Designing a minibinder against an Acinetobacter DUF4145 domain-containing protein

The target is a DUF4145 domain-containing protein from Acinetobacter.

Target sequence: MHEKKWSFDLPKDDLLLFFEVISAYEKGLFILALSGIRTLIDRYLVKKVGDIGGFERKLKKMLEDKHISKTQYEILNTIIEGGNASNHRGFRPEEEMVKTFLDVVEDIISLDYKTKQFNEFKEQIPKRN

Starting binder: MDEKEEILEELKEQYRYYAGRADELREMYKNASDDGDKKEIMQRLKRVLRIMRFLRRLIKIVQ

Co-folded model of the target and the binder:
């Protein structure tokens, strides 16, 4: 039986893209940062559930496979479908969207690193009879 | 050098770079005379500090 355990692997290319994204974000280049963030999220979704279609289809599969909570699904779905967070609380819509997407990327990267570290730790623990 | 150590070194380099940027922005803020410039510098500094928090978090996880 072929089971793909969707373990996180942060390839160097994804990390380098993330560094480009945070550079664009720091400089206020929010269109470029958003484009990179969407690419990072898409690559993550493909790694988890395969290249099965657009963002919405991949997100639904992520929820069905329990890779994300319903709350995380709703946040990601809203951001992707709406294209922005049009909350008029004194923030420019593009910056607020970039901040929200970057928060999601930060959480995804952090979770994947923690999962990878946990798996390495498990392999080091001797099993007892 | 394994992949974990490579990634950790790159994260630390990024952190040091943004720490330097934060110091530069603090100096620019002190020296700016225009309120519009001060506001832009402060917004940029806030973004740098956010980036540094995230990088520090990743470094702790990867170590």

All structures and binding effects here, however reasonable they look, are computed rather than measured.

1. The first candidate makes the replacements Tyr18→Val, Arg44→Asn and Phe54→Ser in the starting binder. Tyr18, on helix 1, rests against target Ile22 and Glu26. On helix 2, Arg44 forms a salt bridge with that same glutamate, and Phe54 lies against target Phe18 and Glu106. Predicted affinity is far lower, and no reliable bound arrangement emerges. Losing both aromatic rings and a charge pair probably strips away too much of the interface.

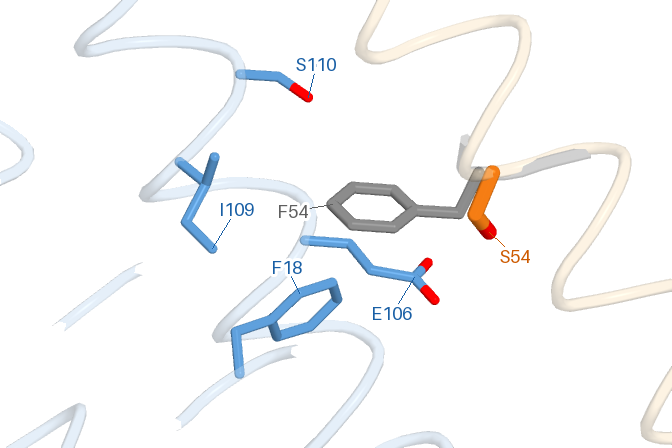
Binder Phe54→Ser with target Phe18 and Glu106, showing the old side chain in gray, the new one in orange and the target residues in blue. Throughout, dashed lines are the polar contacts of just the one model drawn; only those that persist from model to model count as bonds in the text.

2. Again from the start, this candidate carries Gln14→Glu, Tyr18→Thr and Phe54→Leu. Gln14, on helix 1, touches target Phe19, while the binder's Tyr18 and Phe54 make the contacts just described. It comes out far behind in the prediction, with its placement on the target uncertain. Leucine keeps position 54 hydrophobic, but that alone seems insufficient when the ring at 18 is gone and a charge sits beside target Phe19.

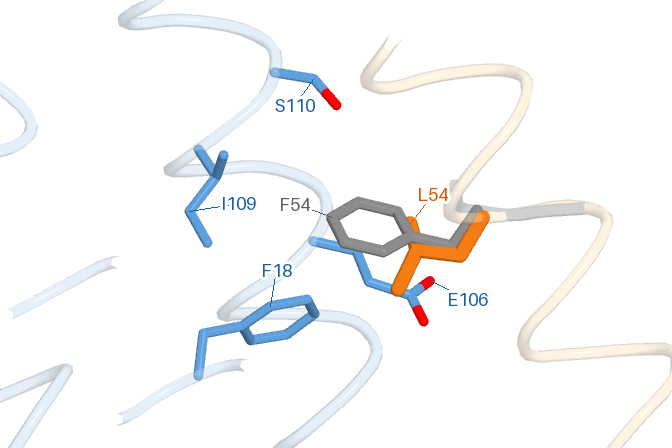
Binder Phe54→Leu, shown with target Phe18, Glu106, Ile109 and Ser110.

3. Next come Arg44→Phe, Arg50→Lys and Ile61→Trp, all on helix 2. Arg44 pairs with target Glu26, Arg50 touches target Tyr25 and pairs with Asp103, and Ile61 meets target Ser110, Tyr113 and Lys114. The predicted effect is strongly negative, and the new contacts cannot be assigned. A lost salt bridge at 44 or crowding by tryptophan at 61 could each contribute.

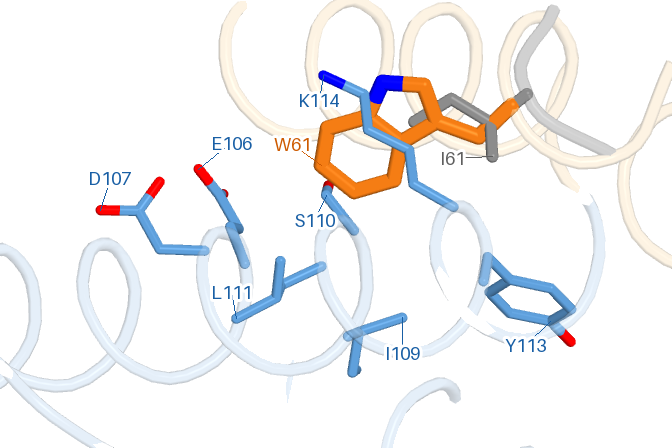
Binder Ile61→Trp among target residues including Ser110, Tyr113 and Lys114.

4. On helix 1, Glu10→Gln, Leu11→Thr and Gln14→Glu alter the residues gathered around target Phe19; Glu10 also forms a salt bridge with target Lys12. The set is expected to reduce affinity sharply, and it yields no trustworthy complex. An exposed phenylalanine generally prefers nonpolar cover, which a short threonine and a charged glutamate would supply poorly.

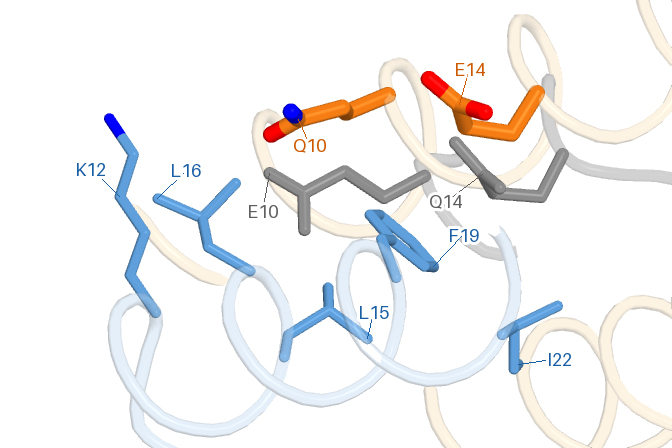
Binder Glu10→Gln and Gln14→Glu, with target Lys12, Leu15 and Phe19.

5. Arg21→Glu and Arg44→Trp change arginines that reach target Glu26 from helix 1 and helix 2, respectively. Predicted affinity decreases steeply, leaving the binder without a well-defined position. The likely reason is electrostatic: the target glutamate loses both of these positive partners and gains a negative neighbour. The starting binder is still the running best.

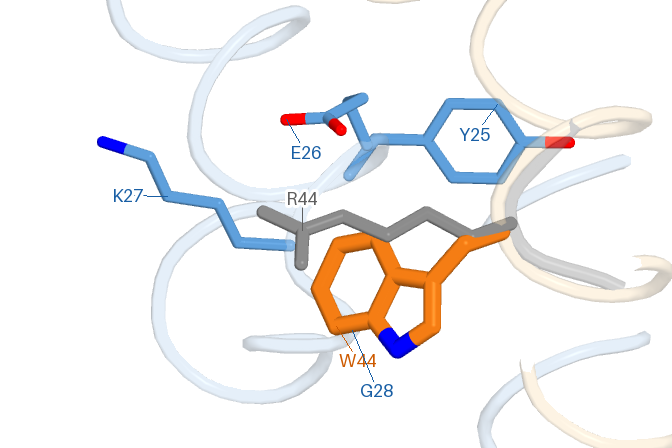
Binder Arg44→Trp beside target Tyr25, Glu26, Lys27 and Gly28.

6. Toward the end of helix 2, this candidate has Leu58→Met and Ile61→Ala. Leu58 contacts target Ile109, and Ile61 sits against target Ser110, Tyr113 and Lys114. Predicted affinity is higher, so both replacements enter the running best. Met58 reaches target Phe18, while Ala61 only grazes Ile109. Elsewhere, binder Arg53 gains a salt bridge to target Glu106 and binder Phe54 meets target Val105, although binder Val62 leaves target Tyr113. A flexible methionine and less bulk at 61 may let the helix settle more favorably, but their contributions cannot be separated.

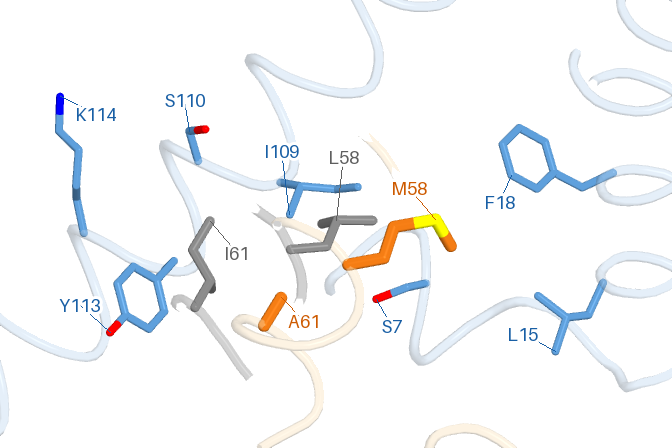
Binder Leu58→Met and Ile61→Ala, with target Phe18, Ile109, Ser110 and Tyr113.

7. The new running best receives Ile7→His, Arg21→Thr and Val62→Leu. Ile7, early in helix 1, touches target Leu15, Arg21 pairs with target Glu26, and Val62, at the end of helix 2, now has no consistent partner. This candidate comes out far behind in the prediction and has no dependable binding geometry. Threonine cannot replace the arginine's salt bridge, which is one plausible cause.

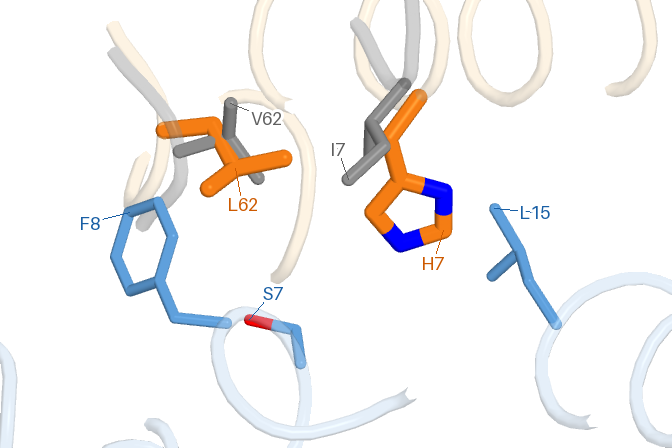
Binder Ile7→His and Val62→Leu, with target Ser7, Phe8 and Leu15.

8. Here Ile7→His is paired with Phe54→Trp. Ile7 leans on target Leu15, and Phe54 sits among target Phe18, Leu102, Val105 and Glu106. Predicted affinity is much lower. The complex is too uncertain for contacts to show whether the more polar histidine, the larger ring or their combination is responsible.

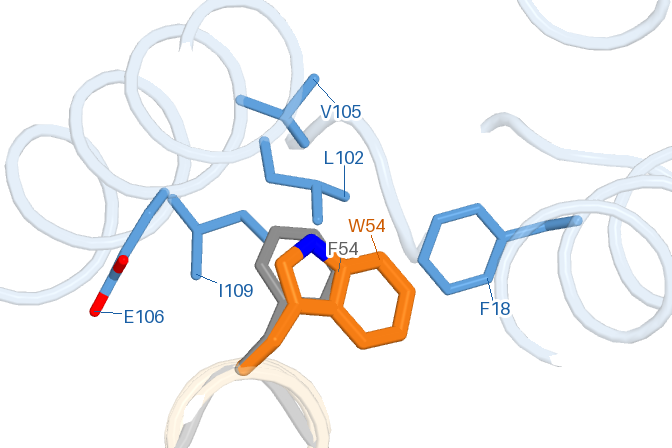
Binder Phe54→Trp among target Phe18, Leu102, Val105 and Glu106.

9. This candidate combines Met28→Gln, Val48→Thr and Phe54→Trp. Met28, on helix 1, makes no lasting target contact, Val48, on helix 2, touches target Glu26, and Phe54 occupies the patch around target Leu102. The predicted effect is positive, and all three replacements are carried forward. Trp54 spreads across target Ile22, Tyr25, Lys99, Leu102, Asp103 and Glu106 and hydrogen bonds to Asp103. Gln28 stays out of the interface, and Thr48 just brushes target Glu26. Binder Glu3 now meets target Ser7 and Phe8, hydrogen bonding to the latter's backbone, while binder Arg50 leaves target Tyr25 and binder Arg53 loses its salt bridge. The indole looks well suited to spanning these target helices, offering both breadth and a hydrogen bond donor. Yet candidate 8 also has it, so any benefit appears to depend on the accompanying residues.

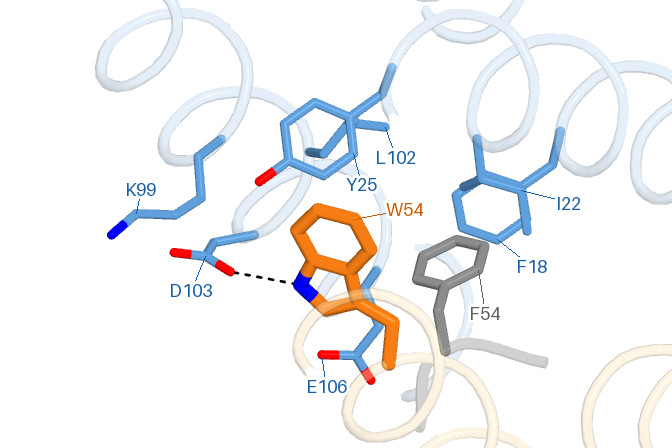
Binder Phe54→Trp, with target Ile22, Tyr25, Leu102, Asp103 and Glu106.

10. Building on candidate 9, the replacements are Arg21→Leu and Met58→Tyr. Arg21 pairs with target Glu26, and Met58 now lies among target Phe18, Glu106, Ile109 and Tyr113. Predicted affinity decreases greatly. Leu21 still touches the glutamate but cannot balance its charge, and Tyr58 contacts target Leu10, Phe18 and Glu106, giving up Ile109 and Tyr113. Binder Glu6 gains a salt bridge to target Lys12, but binder Glu3 lets go of the target's Ser7 and Phe8. The losses presumably outweigh the gains.

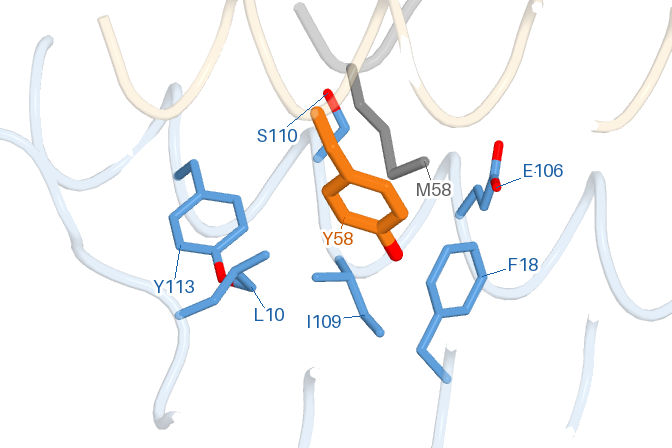
Binder Met58→Tyr, with target Leu10, Phe18, Glu106, Ile109 and Tyr113.

11. Ile7→His, Tyr18→Phe and Arg21→Lys all fall on helix 1. In the running best, Ile7 nestles among target Phe8, Leu15 and Tyr113, Tyr18 covers target Ile22 and Glu26, and Arg21 pairs with that glutamate. These changes are expected to reduce affinity substantially, and no convincing bound model results. Although a ring remains at 18 and a positive charge at 21, the tyrosine's hydroxyl or the arginine's reach may matter. The histidine could also play a part.

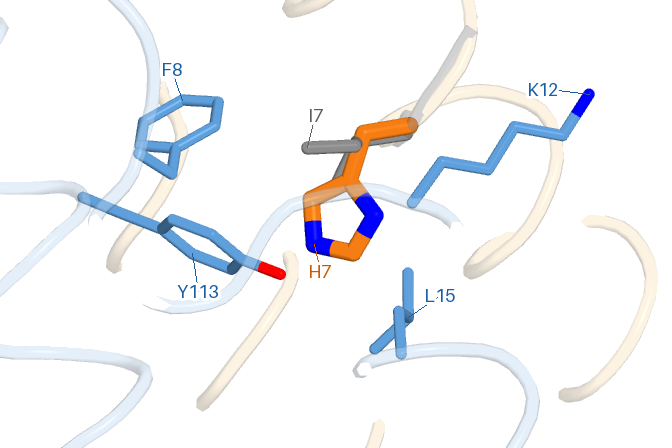
Binder Ile7→His near target Phe8, Lys12, Leu15 and Tyr113.

12. The next candidate has Lys4→Arg and Glu10→Leu, early in helix 1. Lys4 makes only glancing contact with target Phe8, while Glu10 touches target Phe19 and pairs with Lys12. Predicted affinity is essentially unchanged, so neither is kept. Arg4 forms a salt bridge with target Glu120, and Leu10 lies against target Lys12, Leu15 and Phe19. Binder Glu6 takes over the pairing with target Lys12, and binder Thr48 hydrogen bonds to target Glu26. It looks like an even trade, with new contacts offsetting the lost salt bridge.

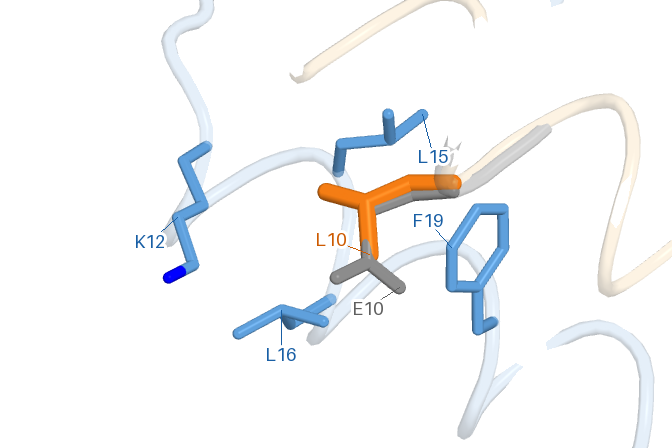
Binder Glu10→Leu beside target Lys12, Leu15, Leu16 and Phe19.

13. On helix 2, Ile51→Tyr accompanies the reversion Met58→Leu. Ile51 sits against target Ile22, Tyr25 and Glu26, and Met58 against target Phe18, Glu106, Ile109 and Tyr113. The predicted effect is large and negative. The binder shifts, with Tyr51 contacting target Ile22, Ser23 and Glu26 and Leu58 meeting target Phe18 and Phe19. Binder Glu3 abandons target Ser7 and Phe8 for a salt bridge with Lys12, which binder Ile7 also touches. Tyrosine may be too bulky for this central position, though the reversion could share the blame.

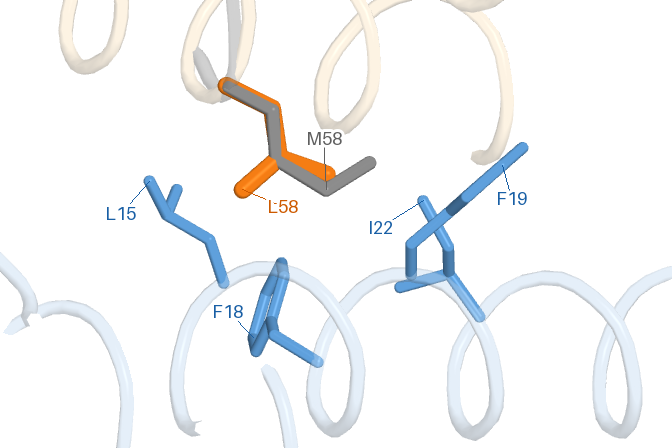
Binder Met58→Leu, with target Leu15, Phe18, Phe19 and Ile22.

14. This candidate carries Ile7→His and Val62→Leu. Ile7 contacts target Phe8, Leu15 and Tyr113, and in the running best Val62 also touches that tyrosine. It comes out about level in the prediction and is not adopted. His7 retains target Phe8 and Leu15 and hydrogen bonds to Tyr113, while Leu62 reaches target Phe8 and Tyr113. Binder Lys4 gains a hydrogen bond to target Gln117, and binder Leu11 trades target Leu15 for Tyr113. That this pair is tolerated casts suspicion on Arg21→Thr in candidate 7, although the background there differs.

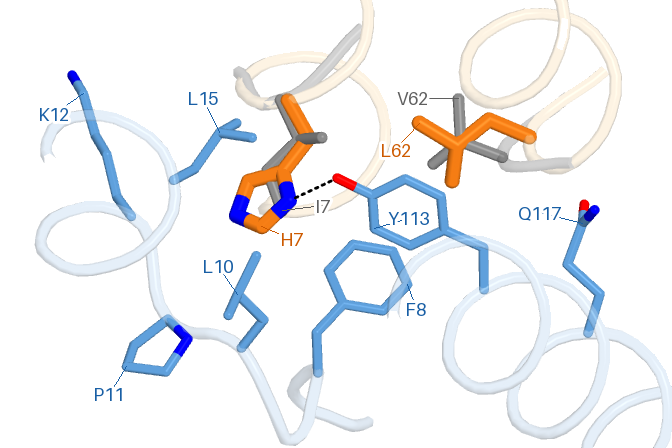
Binder Ile7→His and Val62→Leu, with target Phe8, Leu15, Tyr113 and Gln117.

15. Now Ile7→His and Tyr18→Phe come with Gln43→Asn. Ile7 and Tyr18 have the contacts described for candidate 11, and Gln43, on helix 2, hydrogen bonds to target Glu95. Predicted affinity is far lower, with no settled placement to inspect. Asparagine may be too short for that hydrogen bond. Sharing Tyr18→Phe with candidate 11 also suggests a role for the hydroxyl, but that replacement is never tested alone.

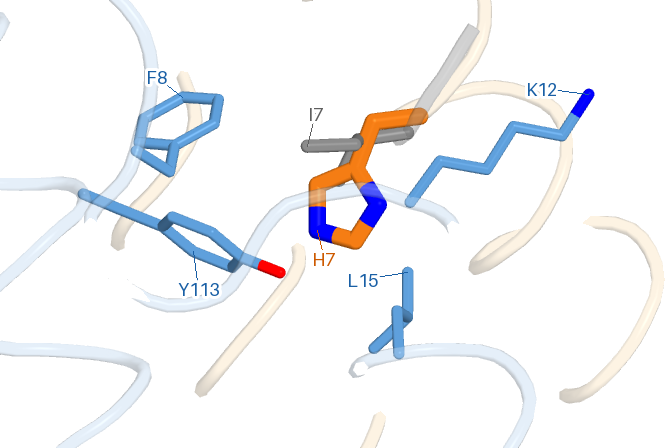
Binder Ile7→His, shown with target Phe8, Lys12, Leu15 and Tyr113.

16. Tyr18→Val, Arg47→Leu and Leu55→Trp involve both helices. Tyr18 and Leu55 each touch target Ile22, and Tyr18 also meets target Glu26. Arg47 lies along target Tyr25, hydrogen bonds to the backbone of Glu26 and forms a salt bridge with Glu95. The candidate comes out far behind in the prediction, and its contacts remain unresolved. Leucine cannot reproduce the arginine's polar interactions, and the size changes at 18 and 55 may spoil the fit around target Ile22.

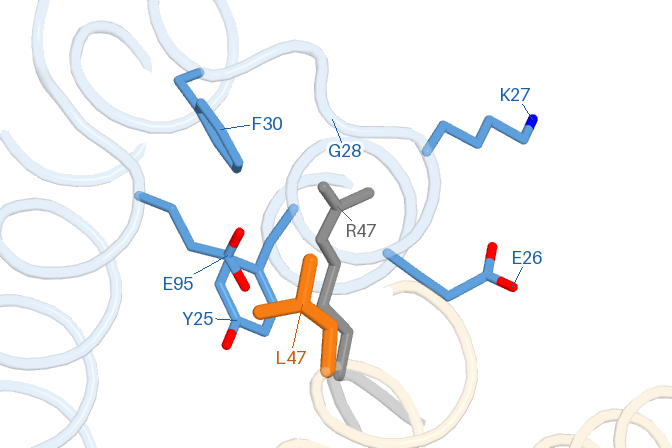
Binder Arg47→Leu, with target Tyr25, Glu26, Phe30 and Glu95.

The overall best is candidate 9, which carries Met28→Gln, Val48→Thr, Phe54→Trp, Leu58→Met and Ile61→Ala. Its predicted affinity is far higher than the starting binder's, and its interface is modelled with confidence.

Final binder: MDEKEEILEELKEQYRYYAGRADELREQYKNASDDGDKKEIMQRLKRTLRIMRWLRRMIKAVQ

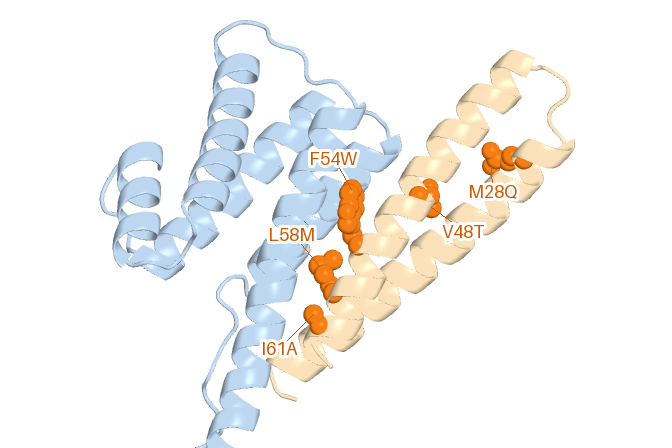
The whole final complex, with the target in pale blue, the binder in pale orange and side chains that differ from the start as orange spheres.

For this target, the predictions favor a hydrophobic centre bordered by matched charges. On binder helix 1, Ile7, Leu11 and the uncharged Gln14 cover the patch formed by target Phe8, Leu15 and Phe19. Binder Tyr18 and the medium-sized aliphatic Ile51 and Leu55 surround target Ile22. Further along helix 2, the preferred combination is tryptophan at 54, hydrogen bonded to target Asp103, flexible methionine at 58 against target Phe18, and a small residue at 61.

At the border, the predictions favor keeping arginines at binder positions 21 and 44 for target Glu26, at 47 for target Glu95, at 50 for target Asp103, and at 57 for target Glu106 and Asp107. Binder positions 4, 7, 10 and 62 allow some variation in particular combinations, with no predicted gain. The changes to avoid are removing the arginines around target Glu26, replacing binder Tyr18, shrinking position 54, making position 11 polar, and putting large rings at 51, 55, 58 or 61. Since every candidate changes several residues, these preferences are better supported as combinations than as rules for single positions.